# Shaping a nanobody against a bacterial DUF1667 protein

The target, a bacterial DUF1667 domain-containing protein: MEDGNVIIKGEVCKRGKEYLKQEFLEPKRILTSTVVVEQSRSKRLPVRTRTGIPKREIFRAMDELSKVKVQPPIKIGDVIIPNFLGTGVDLLASDDIRD

The starting nanobody: QVQLVESGGGPVEAGGSLRLSCAASGRTSSIHAMAWFRQAPGKEREFLSVLVWNTNVASIADSVKGRFTMSRDPAKITVYLQMNGLKPEDTAVYYCAATSNRGGSGYQYPSDYDDWGQGTQVTVSS

In silico complex, binder last:
């Protein structure tokens, strides 16, 4: 059973069924990138999305991440940005930064 | 245990603005995220915004995006909710919440939060 199991494929019109098929075929990728770290010897923090986000969001995601600045302390797994880009997917720290 | 005290609520005319404050005390070093919710009579608590403390990054609910913004003052361990363009439908008790859960999912549900304030009433007259 999938975690996104609120896949309500109820009886919908022909257009509705086609829309649902397109939703399932939407390619997703885990985004990995870095964000600027302030007030630390480390200059950048590696980050990743918790799960895949729509592939079409990747360029916008990279642009938004270029503007993000974080400060220590940070621990691997910390949520850095909840609900990143409104995707329902969180952005997480992929490494520790103590100072 | 983190204690949260909201302030800044009250009556306001439609179209007006208010800034709510939520001061945290106690084990404040444990805070990972703080949030604002509201509850209108007969309704469930509605998520409005969350701020991740270490990053100072806020996420705003679509229903109030463009009208509400969230910010913090780290020296006072306080978060704010700036509310502009207030409407009668914004009438509610506004709650501040905090969580120590660093790896929580989205932080959009009341069950995501460990500590809650008592709430402050906002009443928007037409």

The site consists mostly of target loops between Q71 and D90, along with R50 and a short strand, V68 to V70. The nanobody meets it through its binding loops, CDR1, CDR2 and CDR3. Residues are numbered sequentially along each chain, not by an antibody scheme.

All structures and changes in binding are computed predictions, with no measurement to confirm them. Each mutant is made from the best nanobody so far, the working design.

## Across the three binding loops

What happens with H to Y at position 32 in CDR1, plus Y to G at 107 and Q to R at 108 in CDR3? Predicted affinity is far lower. The mutant cannot be placed reliably, so blame is hard to assign. It gives up H32, which hydrogen-bonds to the backbone of target V79, and the Y107 ring, which rests on target V79 and P82.

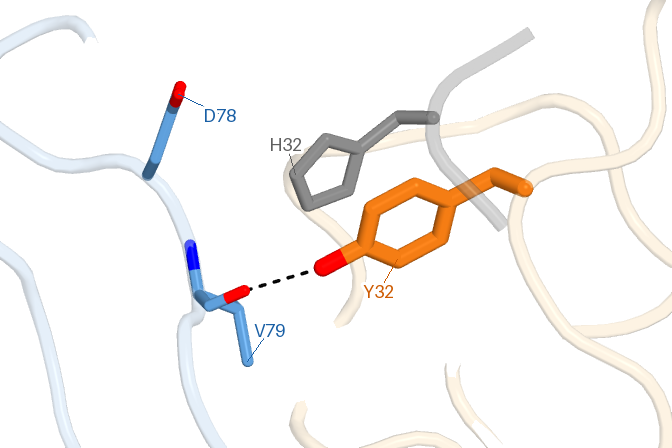
H to Y at position 32 near target D78 and V79, with the old side chain gray, the new one orange and target residues blue. In every panel, a dashed line is a polar contact in that particular model; a bond that most other predictions lack is treated as absent in the text.

What about S to R at position 105 in CDR3? This is predicted to stabilize the complex, and it enters the working design. Serine only grazes target R50 and D90, whereas arginine lies against R50. The added packing apparently outweighs the repulsion between two positive charges.

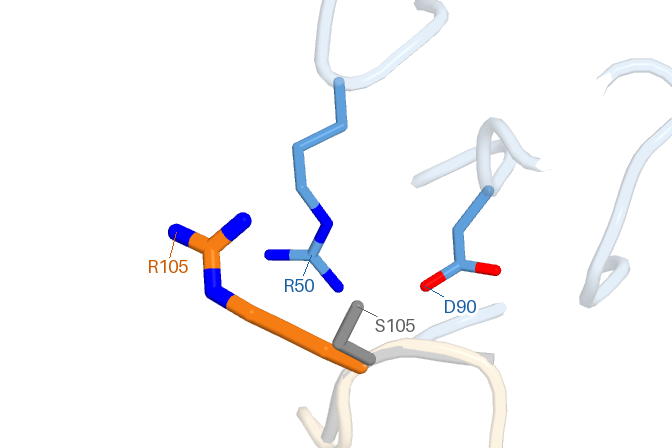
S to R at position 105, beside target R50 and D90.

How does CDR2 take N to R at position 54 with S to A at 59? The pair is predicted to destabilize the complex severely. N54 hydrogen-bonds to the target backbone at Q71 and P73, while S59 makes little contact. No trustworthy structure shows what their replacements do.

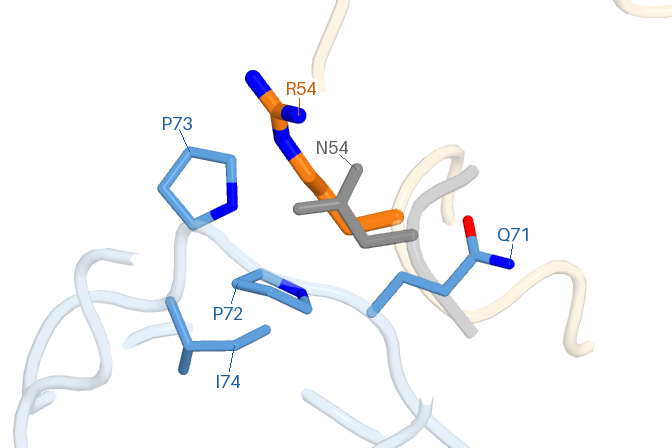
N to R at position 54, with target Q71 through I74.

Suppose we make N to I at position 54, with G to M at 106 in CDR3? Predicted affinity is higher, and both mutations are kept. I54 loses the bond to target P73 but retains its backbone bond to Q71. M106 preserves a backbone bond to target D90 and adds packing against N83 and G88, while binder V52 gains contact with target I80. More buried nonpolar surface may explain the gain, though neither mutation can claim it alone.

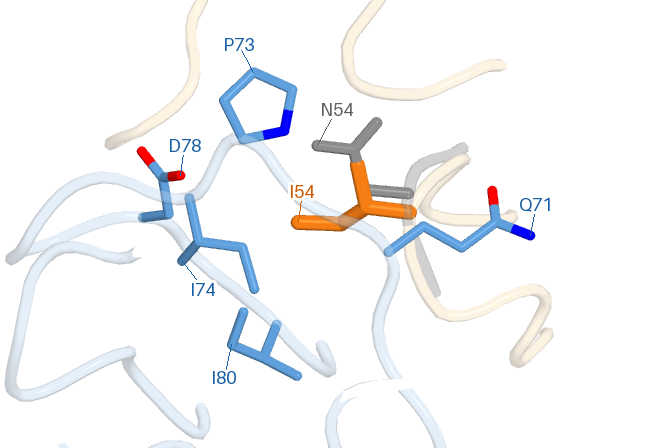
N to I at position 54, near target Q71, P73, I74 and I80.

What does T to W at position 55 in CDR2 do? It sharply lowers predicted affinity. Threonine nestles against target V70 and I80 and hydrogen-bonds to the I80 backbone. Tryptophan yields no dependable binding geometry, probably because its rings are too large for that space.

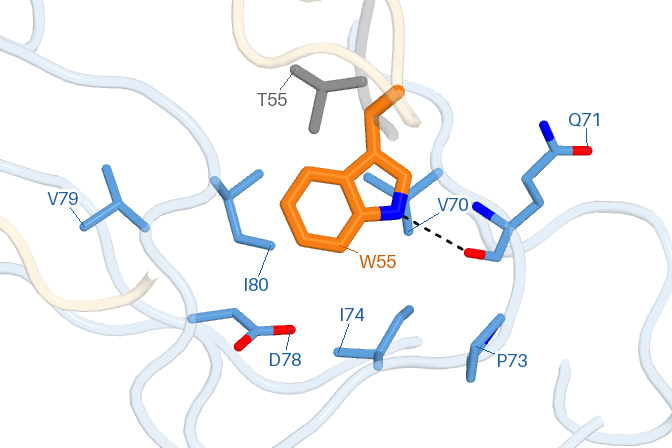
T to W at position 55, with target residues including V70 and I80.

## CDR3 and its neighbors

Within CDR3, what follows from G to R at position 104 and Y to D at 107? The complex is predicted to be much less stable, and its arrangement is uncertain. The G104 backbone normally hydrogen-bonds to target R50, and Y107 covers nonpolar target V79 and P82. A charged side chain could be unwelcome in either place.

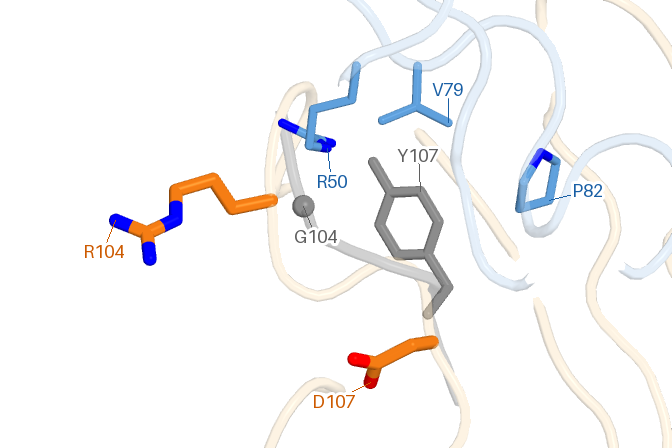
G to R at position 104 and Y to D at 107, with target R50, V79 and P82.

And G to H at position 104 alone? Predicted affinity again falls steeply. Histidine merely brushes target V79, and the backbone bond to target R50 disappears. Binder R105 and V52 also lose their packing against target R50 and I80, respectively. The loop may need glycine's small size or flexibility to sit in place.

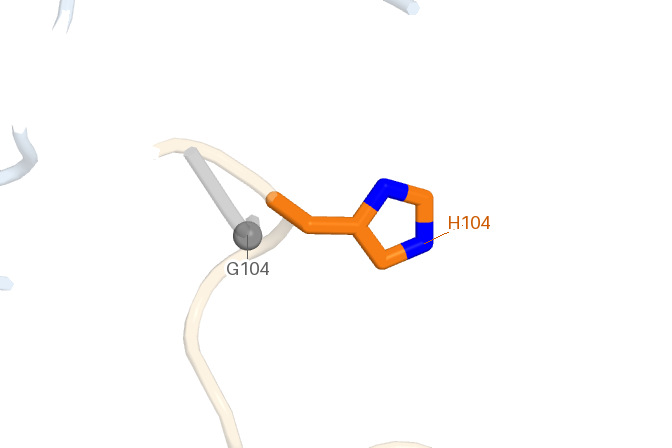
G to H at position 104, with no target residue near enough to draw.

What if we restore two starting residues, through R to S at position 105 and M to G at 106? This is predicted to destabilize the complex, so R105 and M106 stay. The backbone bond to target D90 survives, but packing against R50, N83 and G88 goes, suggesting that the longer side chains together supply useful contact.

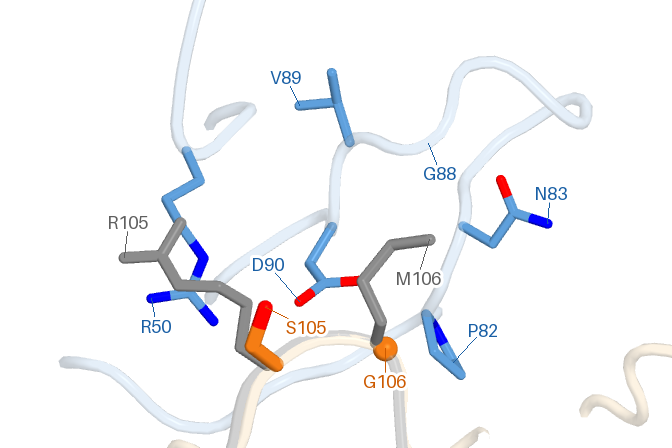
R to S at position 105 and M to G at 106, near target R50, N83, G88 and D90.

How about I to Y at position 54 with R to D at 105? Predicted affinity is much lower. Tyrosine only skims target K69 through Q71, and binder V52 loses target I80. Aspartate might seem a natural partner for target R50, but it lands near target D90, where like charges probably repel.

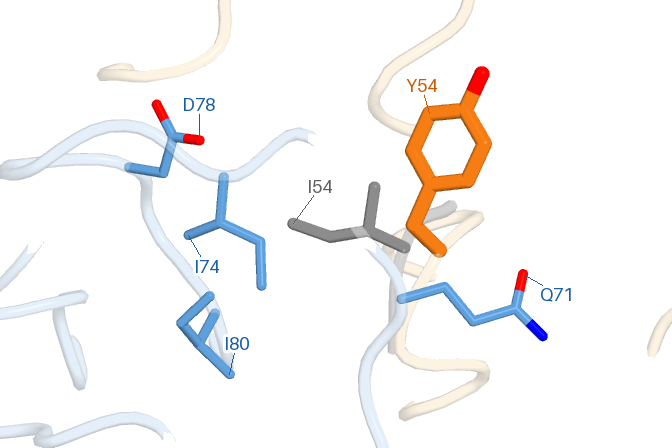
I to Y at position 54, with target Q71, I74, D78 and I80.

What comes of V to I at position 57 in CDR2, R to I at 102 and G to R at 104? Together they are predicted to destabilize the complex greatly. No convincing placement emerges, but R102 has much to lose: a salt bridge to target D78 and a hydrogen bond to the P73 backbone. Replacing G104 is also suspect, and the effect at V57, which touches target I81, cannot be separated.

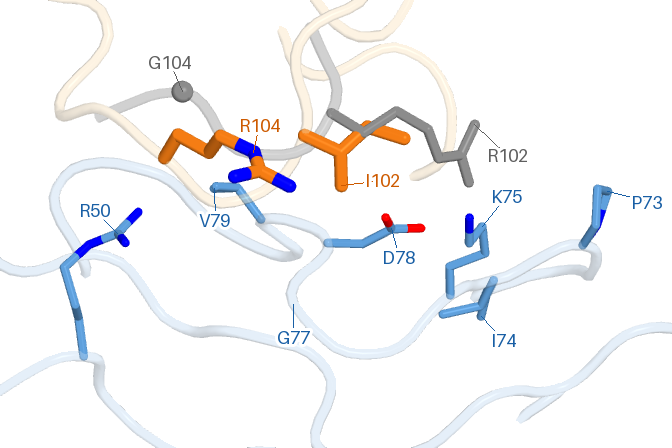
R to I at position 102 and G to R at 104, near target R50, P73, D78 and V79.

Does Y to W at position 107 matter? Yes, predicted affinity drops a long way. Tryptophan still lies against target V79 and P82, and the binder's G103 backbone even gains a bond to target R50. These contacts do not explain the loss.

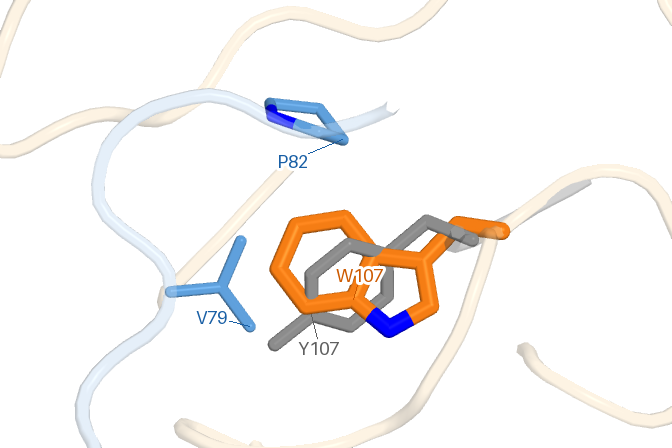
Y to W at position 107, beside target V79 and P82.

Where do V to N at position 52 in CDR2, R to S at 105 and M to I at 106 lead? They give far lower predicted affinity and no reliable structure. Polar asparagine may suit target I80 and P82 less well than valine, and the packing supplied by R105 and M106 is also at risk.

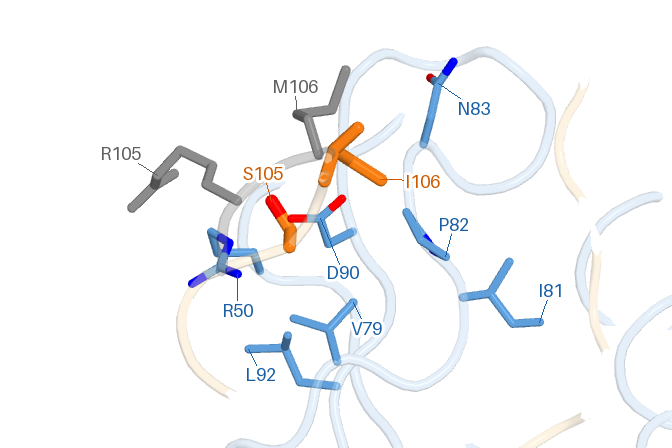
M to I at position 106 and R to S at 105, laid onto the earlier design's pose near target R50, N83 and D90.

What would you expect from R to H at position 105? Predicted affinity is about the same, and the working design keeps arginine. Histidine also leans on target R50, without the like-charge pairing, which suggests that contact matters more here than positive charge.

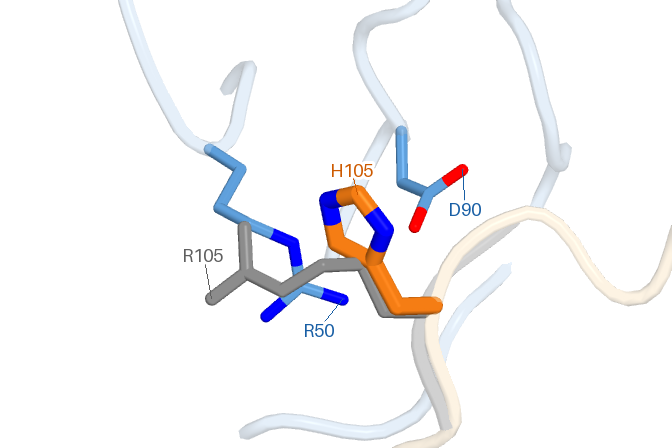
R to H at position 105, with target R50 and D90.

And from Y to I at position 107? A large destabilization is predicted. Isoleucine reaches target P82 but not V79, and neighboring M106 loses both its contact with target N83 and its bond to D90. Binder I54 gains contact with target V70, evidently too little to compensate.

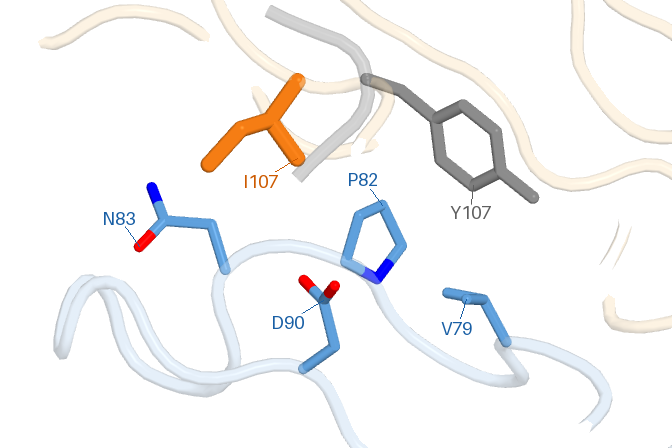
Y to I at position 107, near target V79, P82, N83 and D90.

## CDR2 and the surface around target I80

What happens with T to S at position 55, S to A at 59 and G to R at 103? The combination is predicted to stabilize the complex, and all three join the working design. S55 keeps the hydrogen bond and packing with target I80, which binder I54 now touches too. A59 trades a hydrogen bond to the target P82 backbone for packing against that proline. In CDR3, where glycine made scant contact, R103 bonds to the backbone of target I76 and rests on G77. Any of these could contribute.

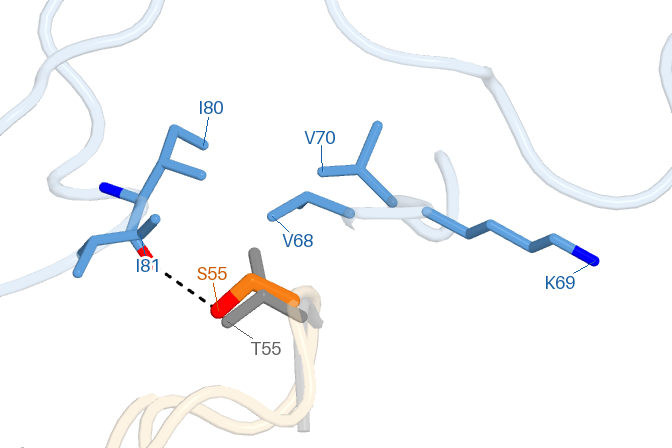
T to S at position 55, near target V68, V70, I80 and I81.

From here, how do S to F at position 55, R to L at 102 and R to K at 105 fare? Predicted affinity is far lower, with no clear binding arrangement. Phenylalanine may crowd position 55, as tryptophan seemed to, and leucine cannot form the salt bridge to target D78.

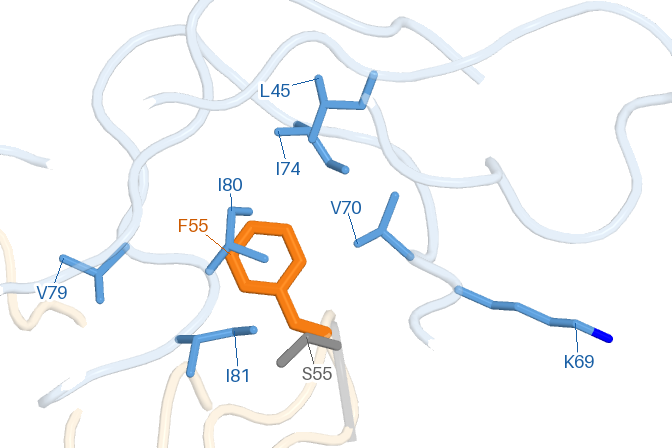
S to F at position 55, laid onto the earlier design's pose near target V70, I80 and I81.

What of S to A at position 55, M to T at 106 and Y to W at 107? This mutant is predicted to destabilize the complex strongly. A55 touches target I80 without the hydrogen bond, T106 finds no lasting contact, and R102 loses its bond to target P73. W107 still meets target V79 and P82, but it was already costly alone.

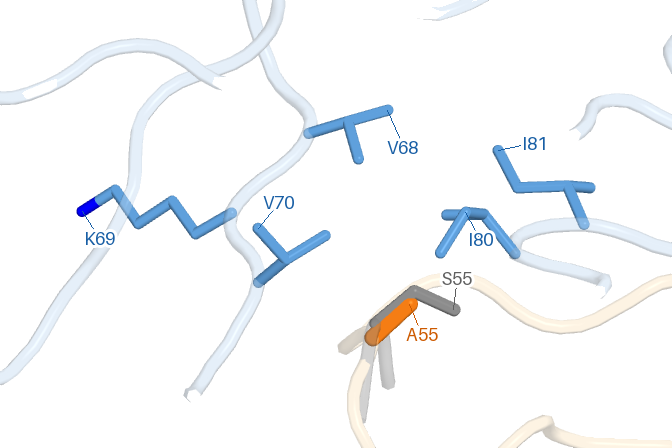
S to A at position 55 in the triple mutant, near target V70, I80 and I81.

What does S to A at position 55 do by itself? Predicted affinity is lower, so serine stays. Without the hydroxyl, the bond to target I80 vanishes and only glancing contact remains. Binder I54 and A59 also lose packing against target I80 and P82, respectively, suggesting that this bond helps seat CDR2.

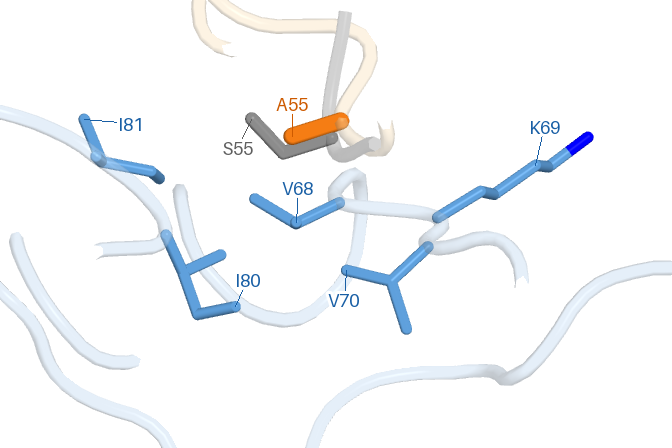
S to A at position 55 alone, near target K69, V70 and I80.

## The whole interface

The best design overall: QVQLVESGGGPVEAGGSLRLSCAASGRTSSIHAMAWFRQAPGKEREFLSVLVWISNVAAIADSVKGRFTMSRDPAKITVYLQMNGLKPEDTAVYYCAATSNRRGRMYQYPSDYDDWGQGTQVTVSS

It carries I54, S55, A59, R103, R105 and M106. Its interface is modelled with confidence, and its predicted affinity is far higher than the starting nanobody's.

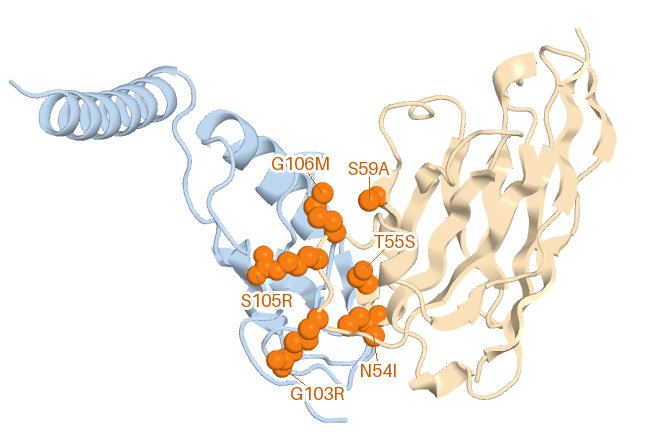
The final complex, with the target pale blue, the binder pale orange and side chains that differ from the start as orange spheres.

The predictions favor a binder that hydrogen-bonds to the target's exposed backbone while covering its nonpolar stretch from V79 to P82. In CDR1, H32 supplies one such bond. In CDR2, nonpolar V50, V52, I54, V57 and A59 surround a small hydroxyl-bearing residue at 55, which bonds to target I80.

In CDR3, they favor arginine at 102 facing target D78, glycine at 104, arginine or histidine at 105 against target R50, and tyrosine at 107 over target V79 and P82. Long side chains at 103 and 106, arginine and methionine, extend the contact. Support for 102, 103 and 106, as for the nonpolar CDR2 residues, comes only from modelled contacts and combined mutations.

The predictions argue against bulky rings or a missing hydroxyl at 55, large side chains at 104, and probably negative charge near target D90. They also disfavor every replacement tried for Y107, even another aromatic residue.